Client: The target is Cerebellin 10 from Kryptolebias marmoratus: NQTAEIERLKKNEEVKRVALSAALTVKETSIFGPYNTLTHAVFKNVLTNVGNAYNGETGFFTAPVKGAYHFEVHILSPVGSGYTAGAALMKNGQRTFTAYESQTSNYQSSSNGVILVLEVGDRVSVSATPNSKIFDNQNNHSTFSGHLLFTM

The starting minibinder is: MEDRVFEVRSENKKVLVRGVIVDDELYVTQEELVSEDDDDDDPGIGDEEEIADKAFKLLKKNVDDEELYEKLKEKLLEAIESFFKNQ

Folding the sequences together gives this model.
Amino acid sequence: NQTAEIERLKKNEEVKRVALSAALTVKETSIFGPYNTLTHAVFKNVLTNVGNAYNGETGFFTAPVKGAYHFEVHILSPVGSGYTAGAALMKNGQRTFTAYESQTSNYQSSSNGVILVLEVGDRVSVSATPNSKIFDNQNNHSTFSGHLLFTM
Amino acid sequence: MEDRVFEVRSENKKVLVRGVIVDDELYVTQEELVSEDDDDDDPGIGDEEEIADKAFKLLKKNVDDEELYEKLKEKLLEAIESFFKNQ
Repeated sequence: NQTAEIERLKKNEEVKRVALSAALTVKETSIFGPYNTLTHAVFKNVLTNVGNAYNGETGFFTAPVKGAYHFEVHILSPVGSGYTAGAALMKNGQRTFTAYESQTSNYQSSSNGVILVLEVGDRVSVSATPNSKIFDNQNNHSTFSGHLLFTM
Repeated sequence: MEDRVFEVRSENKKVLVRGVIVDDELYVTQEELVSEDDDDDDPGIGDEEEIADKAFKLLKKNVDDEELYEKLKEKLLEAIESFFKNQ
């Protein structure tokens, strides 16, 4: 039954196409934070959303297939703010890793990356750490990205 | 319940509060919108009462279950109060 097998293989290749790049704000210069608790950040400016796994209105990436995924967070914080440049990548509401920098006299940036094995329906998002500010404008200074490496 | 998003922008348009409901949990965020013309002598203060009133109305519109509404209402109040305590 080669026709059915070919169609199944084509569908399997389609679901493997998962890639996200999003920035914090579309046009407005904005500062997210500070907050006294870990606080969910919505990266509204969706630049790439192959496979439609990221919802730019809720700020959640939802894994469409079981697999290994690569995620990165890149954060810029305002100059002289007295606050930190911190963001945590969250899996189903639990912190997995954190980008963090606490220098307060100059522009601050921080980044970190992780590879996560996700089950179908697992949610990934970014939260600002307590006492952090995240800056963005039309130049995409603060970003959240990720993609599927391979299915499992 | 299905995922829901609501936004409140202050009348001076310098503060944006967003509520995100996912998996029956409420996430509340505040953003300060920075204008290029930063020497405005009017600080453009968002009024806590104005923002809270608008946010509660939107939460009510988005949550039909009374028990869930009351739980999320408490979280929304705490978040808004936290945003304004350091002002």

Consultant: Every structure and binding effect discussed here is a computed prediction, not a measurement.

Client: What happens with alanine in place of the binder's Val20, isoleucine in place of Asp23, asparagine in place of Glu31 and phenylalanine in place of Glu32?

Consultant: Predicted affinity is lower, and no reliable pose emerges. In the parent, Val20 touches target Thr58, Asp23 and Glu31 form salt bridges with target Arg123 and Lys44, and Glu32 pairs backbones with target Ile31. Losing those bridges may matter, but no single substitution can be blamed.

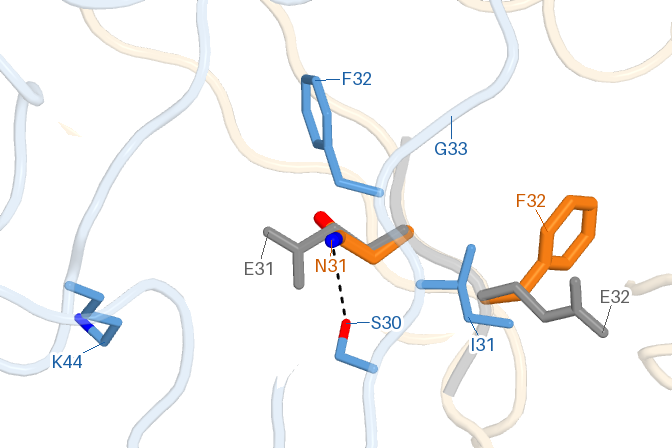
Asparagine in place of Glu31 and phenylalanine in place of Glu32 near target Ile31, Phe32 and Lys44, with old side chains gray, new ones orange and target residues blue. Here and below, any dashes link polar atoms that lie close in one sampled model; the text follows the consensus of the predictions, so the two can differ.

Client: And alanines in place of Val20 and Val22, aspartate in place of Tyr27 and leucine in place of Val28?

Consultant: Computed binding goes down sharply, leaving no trustworthy pose. The parent's Val20, Val22 and Tyr27 together cover target Thr58, Phe60 and His40, while Val28 only grazes Thr39. Smaller or charged side chains probably cover that patch poorly.

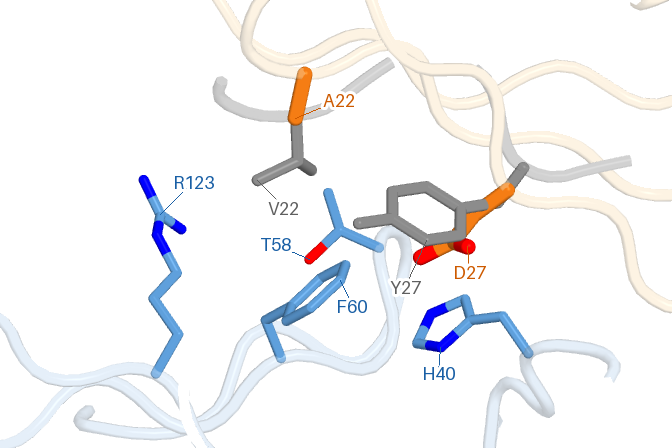
Aspartate in place of Tyr27 and alanine in place of Val22, overlaid on the parent's pose by target His40, Thr58 and Phe60.

Client: Leucine in place of Gln30, in the third strand?

Consultant: Predicted affinity is higher, so this becomes the parent. Like glutamine, leucine lies against target Tyr35 and hydrogen-bonds to it through the backbone. A nonpolar side chain plausibly suits that aromatic ring better.

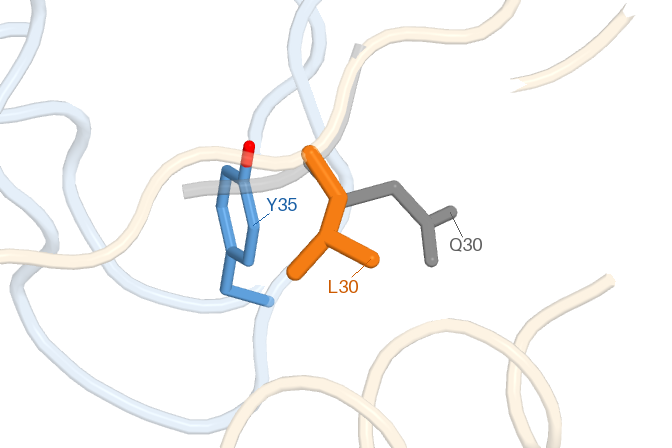
Leucine in place of Gln30, beside target Tyr35.

Client: Tyrosine in place of Glu32?

Consultant: Computed binding is essentially unchanged, and the parent stays. Either residue rests on target Ile31 and pairs with its backbone, a bond that needs no particular side chain.

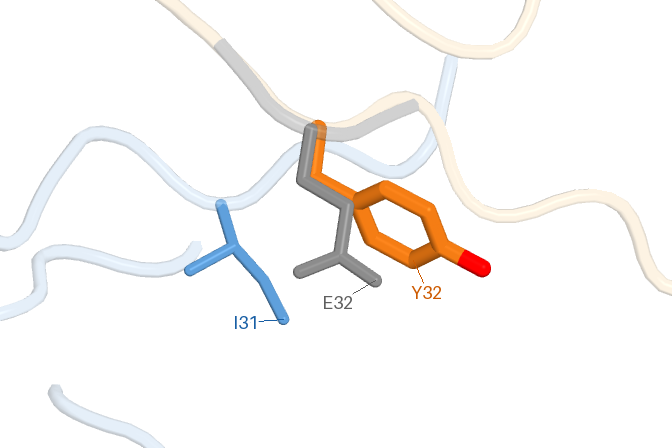
Tyrosine in place of Glu32, beside target Ile31.

Client: Serine in place of the binder's Thr29?

Consultant: Predicted affinity stays about level, so threonine remains. Both touch target Phe32, suggesting the methyl group adds little in this parent.

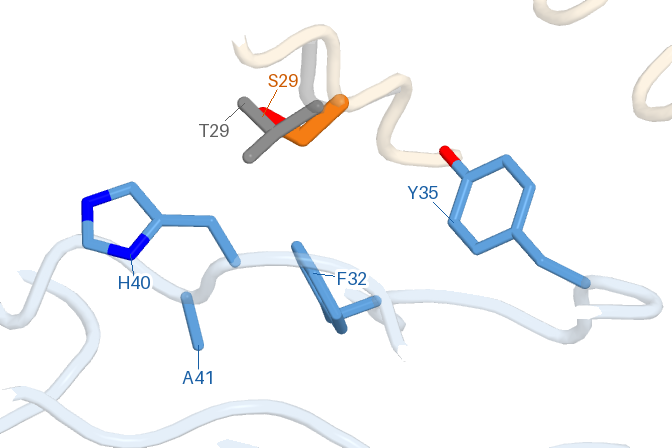
Serine in place of Thr29, near target Phe32, Tyr35 and His40.

Client: Glutamate in place of Val22, in the second strand?

Consultant: That is predicted to destabilize the complex greatly, with no credible pose. Valine sits on target Thr58 and Phe60, where burying a charge is probably costly.

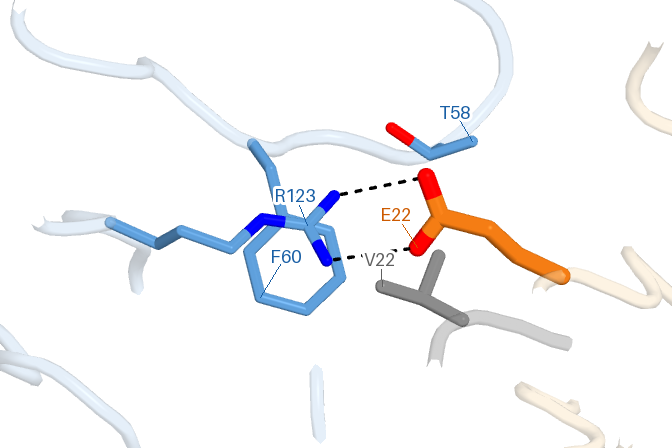
Glutamate in place of Val22, near target Thr58, Phe60 and Arg123.

Client: Methionine in place of Glu31?

Consultant: This mutant is a poorer predicted binder. Methionine touches target Leu24, Ser30 and Phe32, but gives up glutamate's hydrogen bond to Ser30 and salt bridge with Lys44. Nonpolar contact apparently cannot compensate.

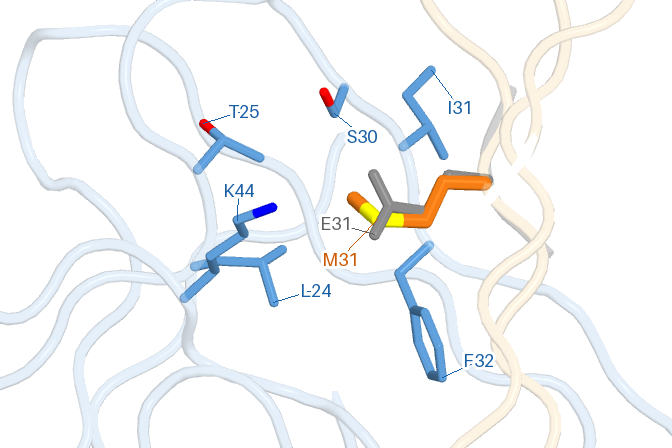
Methionine in place of Glu31, among target Leu24, Ser30, Phe32 and Lys44.

Client: Proline in place of Val34, in the loop after the third strand?

Consultant: Computed binding goes up, and proline is carried forward. Valine pairs backbones with target Thr29 and touches Ile31, whereas proline makes no lasting contact. The pose shifts, and binder Asp3 regains a salt bridge with target Arg123. The local contacts don't explain the gain, though proline may stiffen the loop.

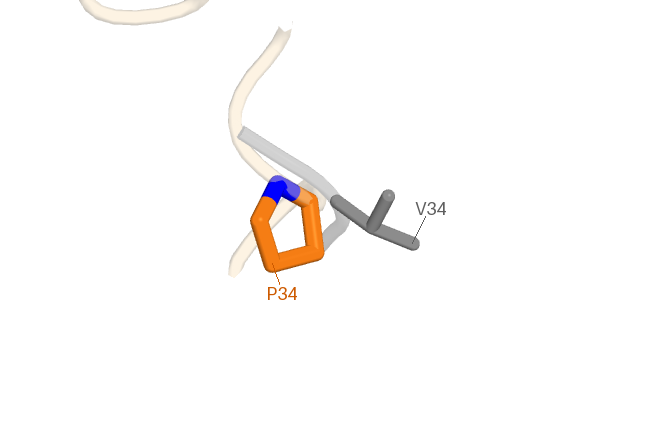
Proline in place of Val34, with the old binder overlaid on the new pose and no target residue near enough to draw.

Client: What about serine in place of Thr29 in this parent?

Consultant: Here predicted affinity is lower. Both residues touch target Phe32 and Tyr35, so the contacts offer no explanation.

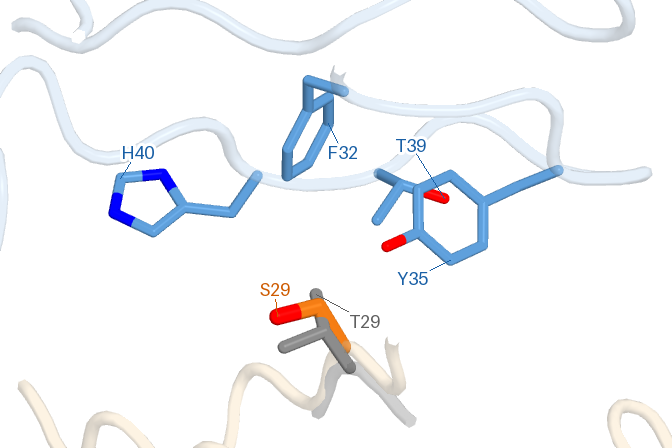
Serine in place of Thr29, near target Phe32, Tyr35 and Thr39.

Client: Glutamines in place of Asp3 and Glu31, phenylalanine in place of Tyr27 and aspartate in place of Asn86?

Consultant: The mutant is a much poorer predicted binder. Position 3 trades its salt bridge with target Arg123 for hydrogen bonds to Asn55 and Thr58. Phe27 keeps tyrosine's partners, while positions 31 and 86 lose faint contacts. The pose moves, and binder Leu30 loses its hydrogen bond to target Tyr35. The individual effects can't be separated.

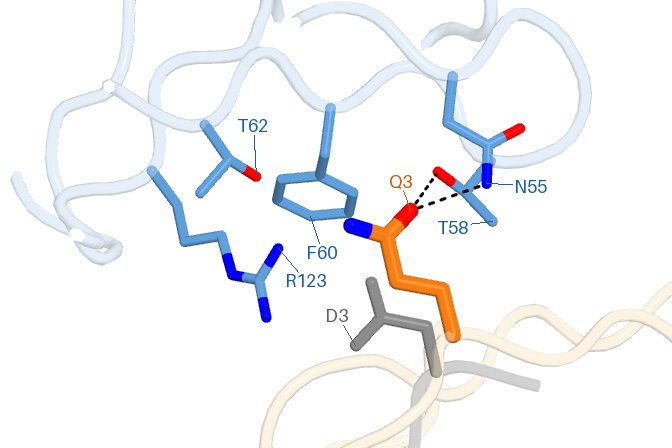
Glutamine in place of Asp3, near target Asn55, Thr58 and Arg123.

Client: Glutamate in place of Arg9, proline in place of Val28, serine in place of Thr29 and lysine in place of Glu74?

Consultant: Together they are predicted to stabilize the complex, and all are kept. Glu9 forms a salt bridge with target Lys27, where arginine had no steady partner. Pro28 still just brushes target Thr39, Ser29 keeps Phe32 but loses Tyr35, and position 74 stays out of contact. In the shifted pose, binder Glu7 pairs with target Lys44, while Asp23 leaves target Arg123. Better charge matching may help, though no substitution is isolated.

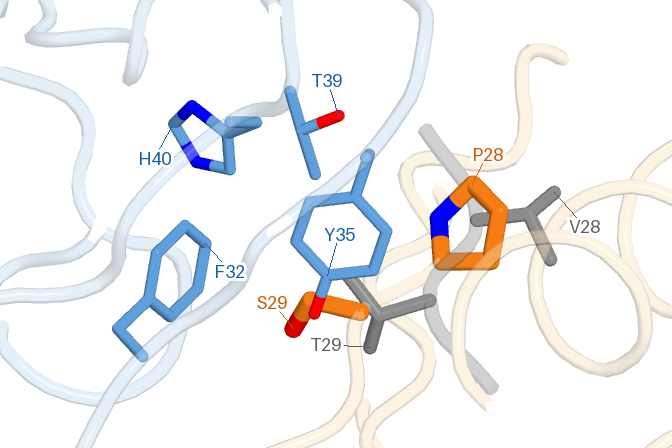
Serine in place of Thr29 and proline in place of Val28, near target Phe32, Tyr35 and Thr39.

Client: Proline in place of Leu33, in the loop?

Consultant: Predicted affinity is far lower. Leucine rests on target Lys27 and Ser30, while proline holds neither. The pose changes, and binder Glu9 loses its salt bridge, so leucine may anchor this edge.

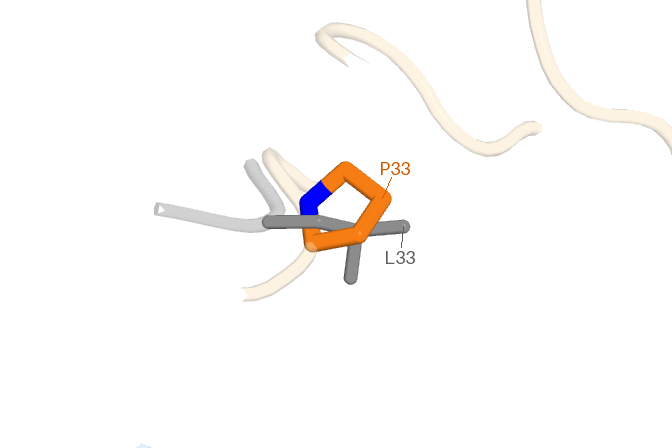
Proline in place of Leu33, with the old binder overlaid on the new pose and no target residue within drawing range.

Client: Leucines in place of Ala79 and Asn86, in the second helix?

Consultant: This is a better predicted binder and becomes the parent. Alanine scarcely reaches target Tyr35, but Leu79 settles against it and Thr39. Leu86 gives up asparagine's hydrogen bond to target Asn36 and lies across Pro34, Tyr35 and Asn36. The pair probably gives that loop fuller nonpolar cover. Binder Asp23 also regains its bridge to target Arg123.

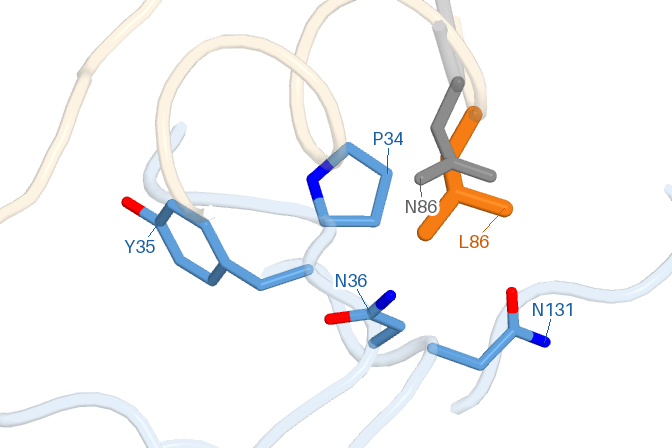
Leucine in place of Asn86, beside target Pro34, Tyr35 and Asn36.

Client: Proline in place of Val5, aspartate in place of Glu32, alanine in place of Leu33 and phenylalanine in place of Leu79?

Consultant: Computed binding goes down steeply, without a dependable pose. In the parent, these positions touch target Glu57, Ile31, Lys27 and Ser30, and Tyr35 and Thr39, respectively. Proline might disrupt the first strand, or alanine weaken the loop's hold, but the cause is unresolved.

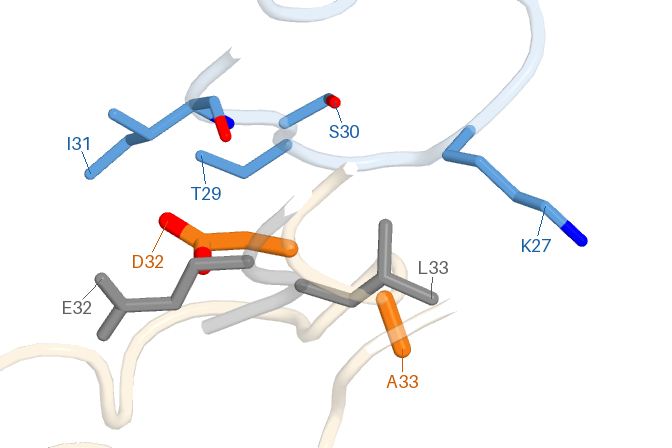
Aspartate in place of Glu32 and alanine in place of Leu33, overlaid on the parent's pose by target Lys27, Ser30 and Ile31.

Client: Isoleucine in place of Asp23 alone?

Consultant: It is predicted to destabilize the complex severely, and the pose becomes uncertain. Isoleucine cannot form aspartate's salt bridge with target Arg123. An earlier mutant improves despite losing that bridge, so aspartate may also shape its own loop.

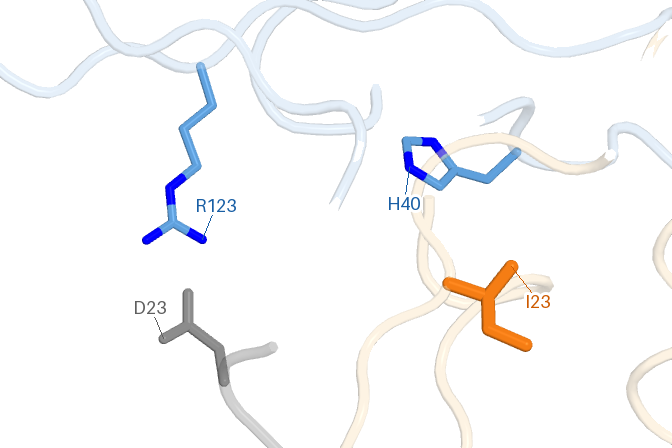
Isoleucine in place of Asp23, overlaid on the parent's pose near target His40 and Arg123.

Client: Proline in place of Leu86?

Consultant: Computed binding goes down. Leucine's contacts with target Pro34, Tyr35 and Asn36 vanish, and its backbone hydrogen bond to target Tyr83 gives way to a glancing touch. Proline probably lacks the reach and may distort the helix end.

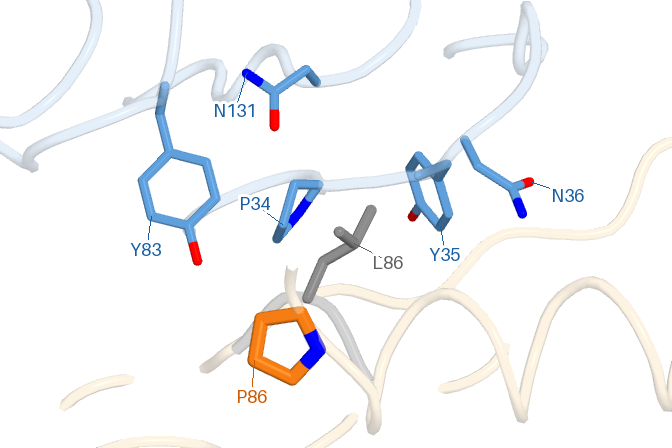
Proline in place of Leu86, near target Pro34, Tyr35, Asn36 and Tyr83.

Client: Valine in place of Leu16 and lysine in place of Arg18, in the second strand?

Consultant: Predicted affinity is much lower. Valine loses leucine's slight contact with target Lys27. Arginine lies on target Val42 and Lys44 despite the like charge, whereas lysine hardly reaches Val42. Binder Glu7 and Glu9 also lose their salt bridges. Either substitution could be responsible.

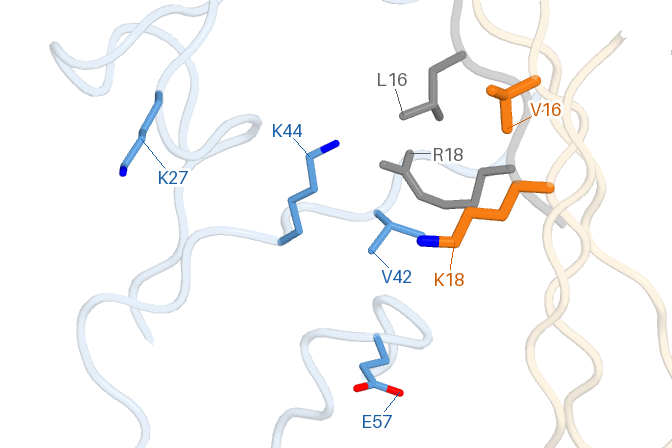
Lysine in place of Arg18 and valine in place of Leu16, near target Lys27, Val42 and Lys44.

Client: Which design is best overall?

Consultant: The mutant that introduces Leu79 and Leu86, which also carries Glu9, Pro28, Ser29, Leu30, Pro34 and Lys74. Its predicted affinity is far higher than the starting design's, with a confidently modelled interface: MEDRVFEVESENKKVLVRGVIVDDELYPSLEELPSEDDDDDDPGIGDEEEIADKAFKLLKKNVDDEELYEKLKKKLLELIESFFKLQ

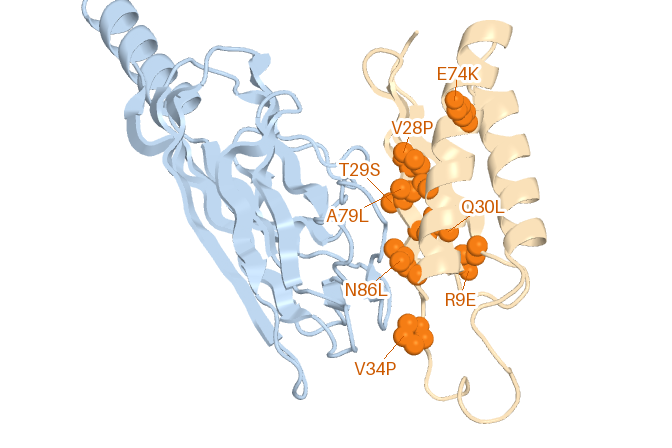
The whole final complex, with the target pale blue, the binder pale orange and side chains that differ from the start as orange spheres.

Client: What does this target want from a binder?

Consultant: The predictions favor nonpolar side chains around the target's Pro34 and Tyr35, supplied by binder Leu30, Leu79, Phe83 and Leu86, beside backbone pairing from positions 30 and 32. They favor covering target Thr58, Phe60 and His40 with Val20, Val22 and Tyr27, and keeping Leu33 against target Lys27 and Ser30. Acidic residues at binder positions 7, 9 and 23 match target Lys44, Lys27 and Arg123, and Glu31 hydrogen-bonds to target Ser30. Position 32 accepts glutamate or tyrosine. Proline is favored at 34 but not at 33 or 86. The predictions also argue against glutamate at 22, isoleucine at 23, methionine at 31, and changing Leu16 and Arg18 together to valine and lysine.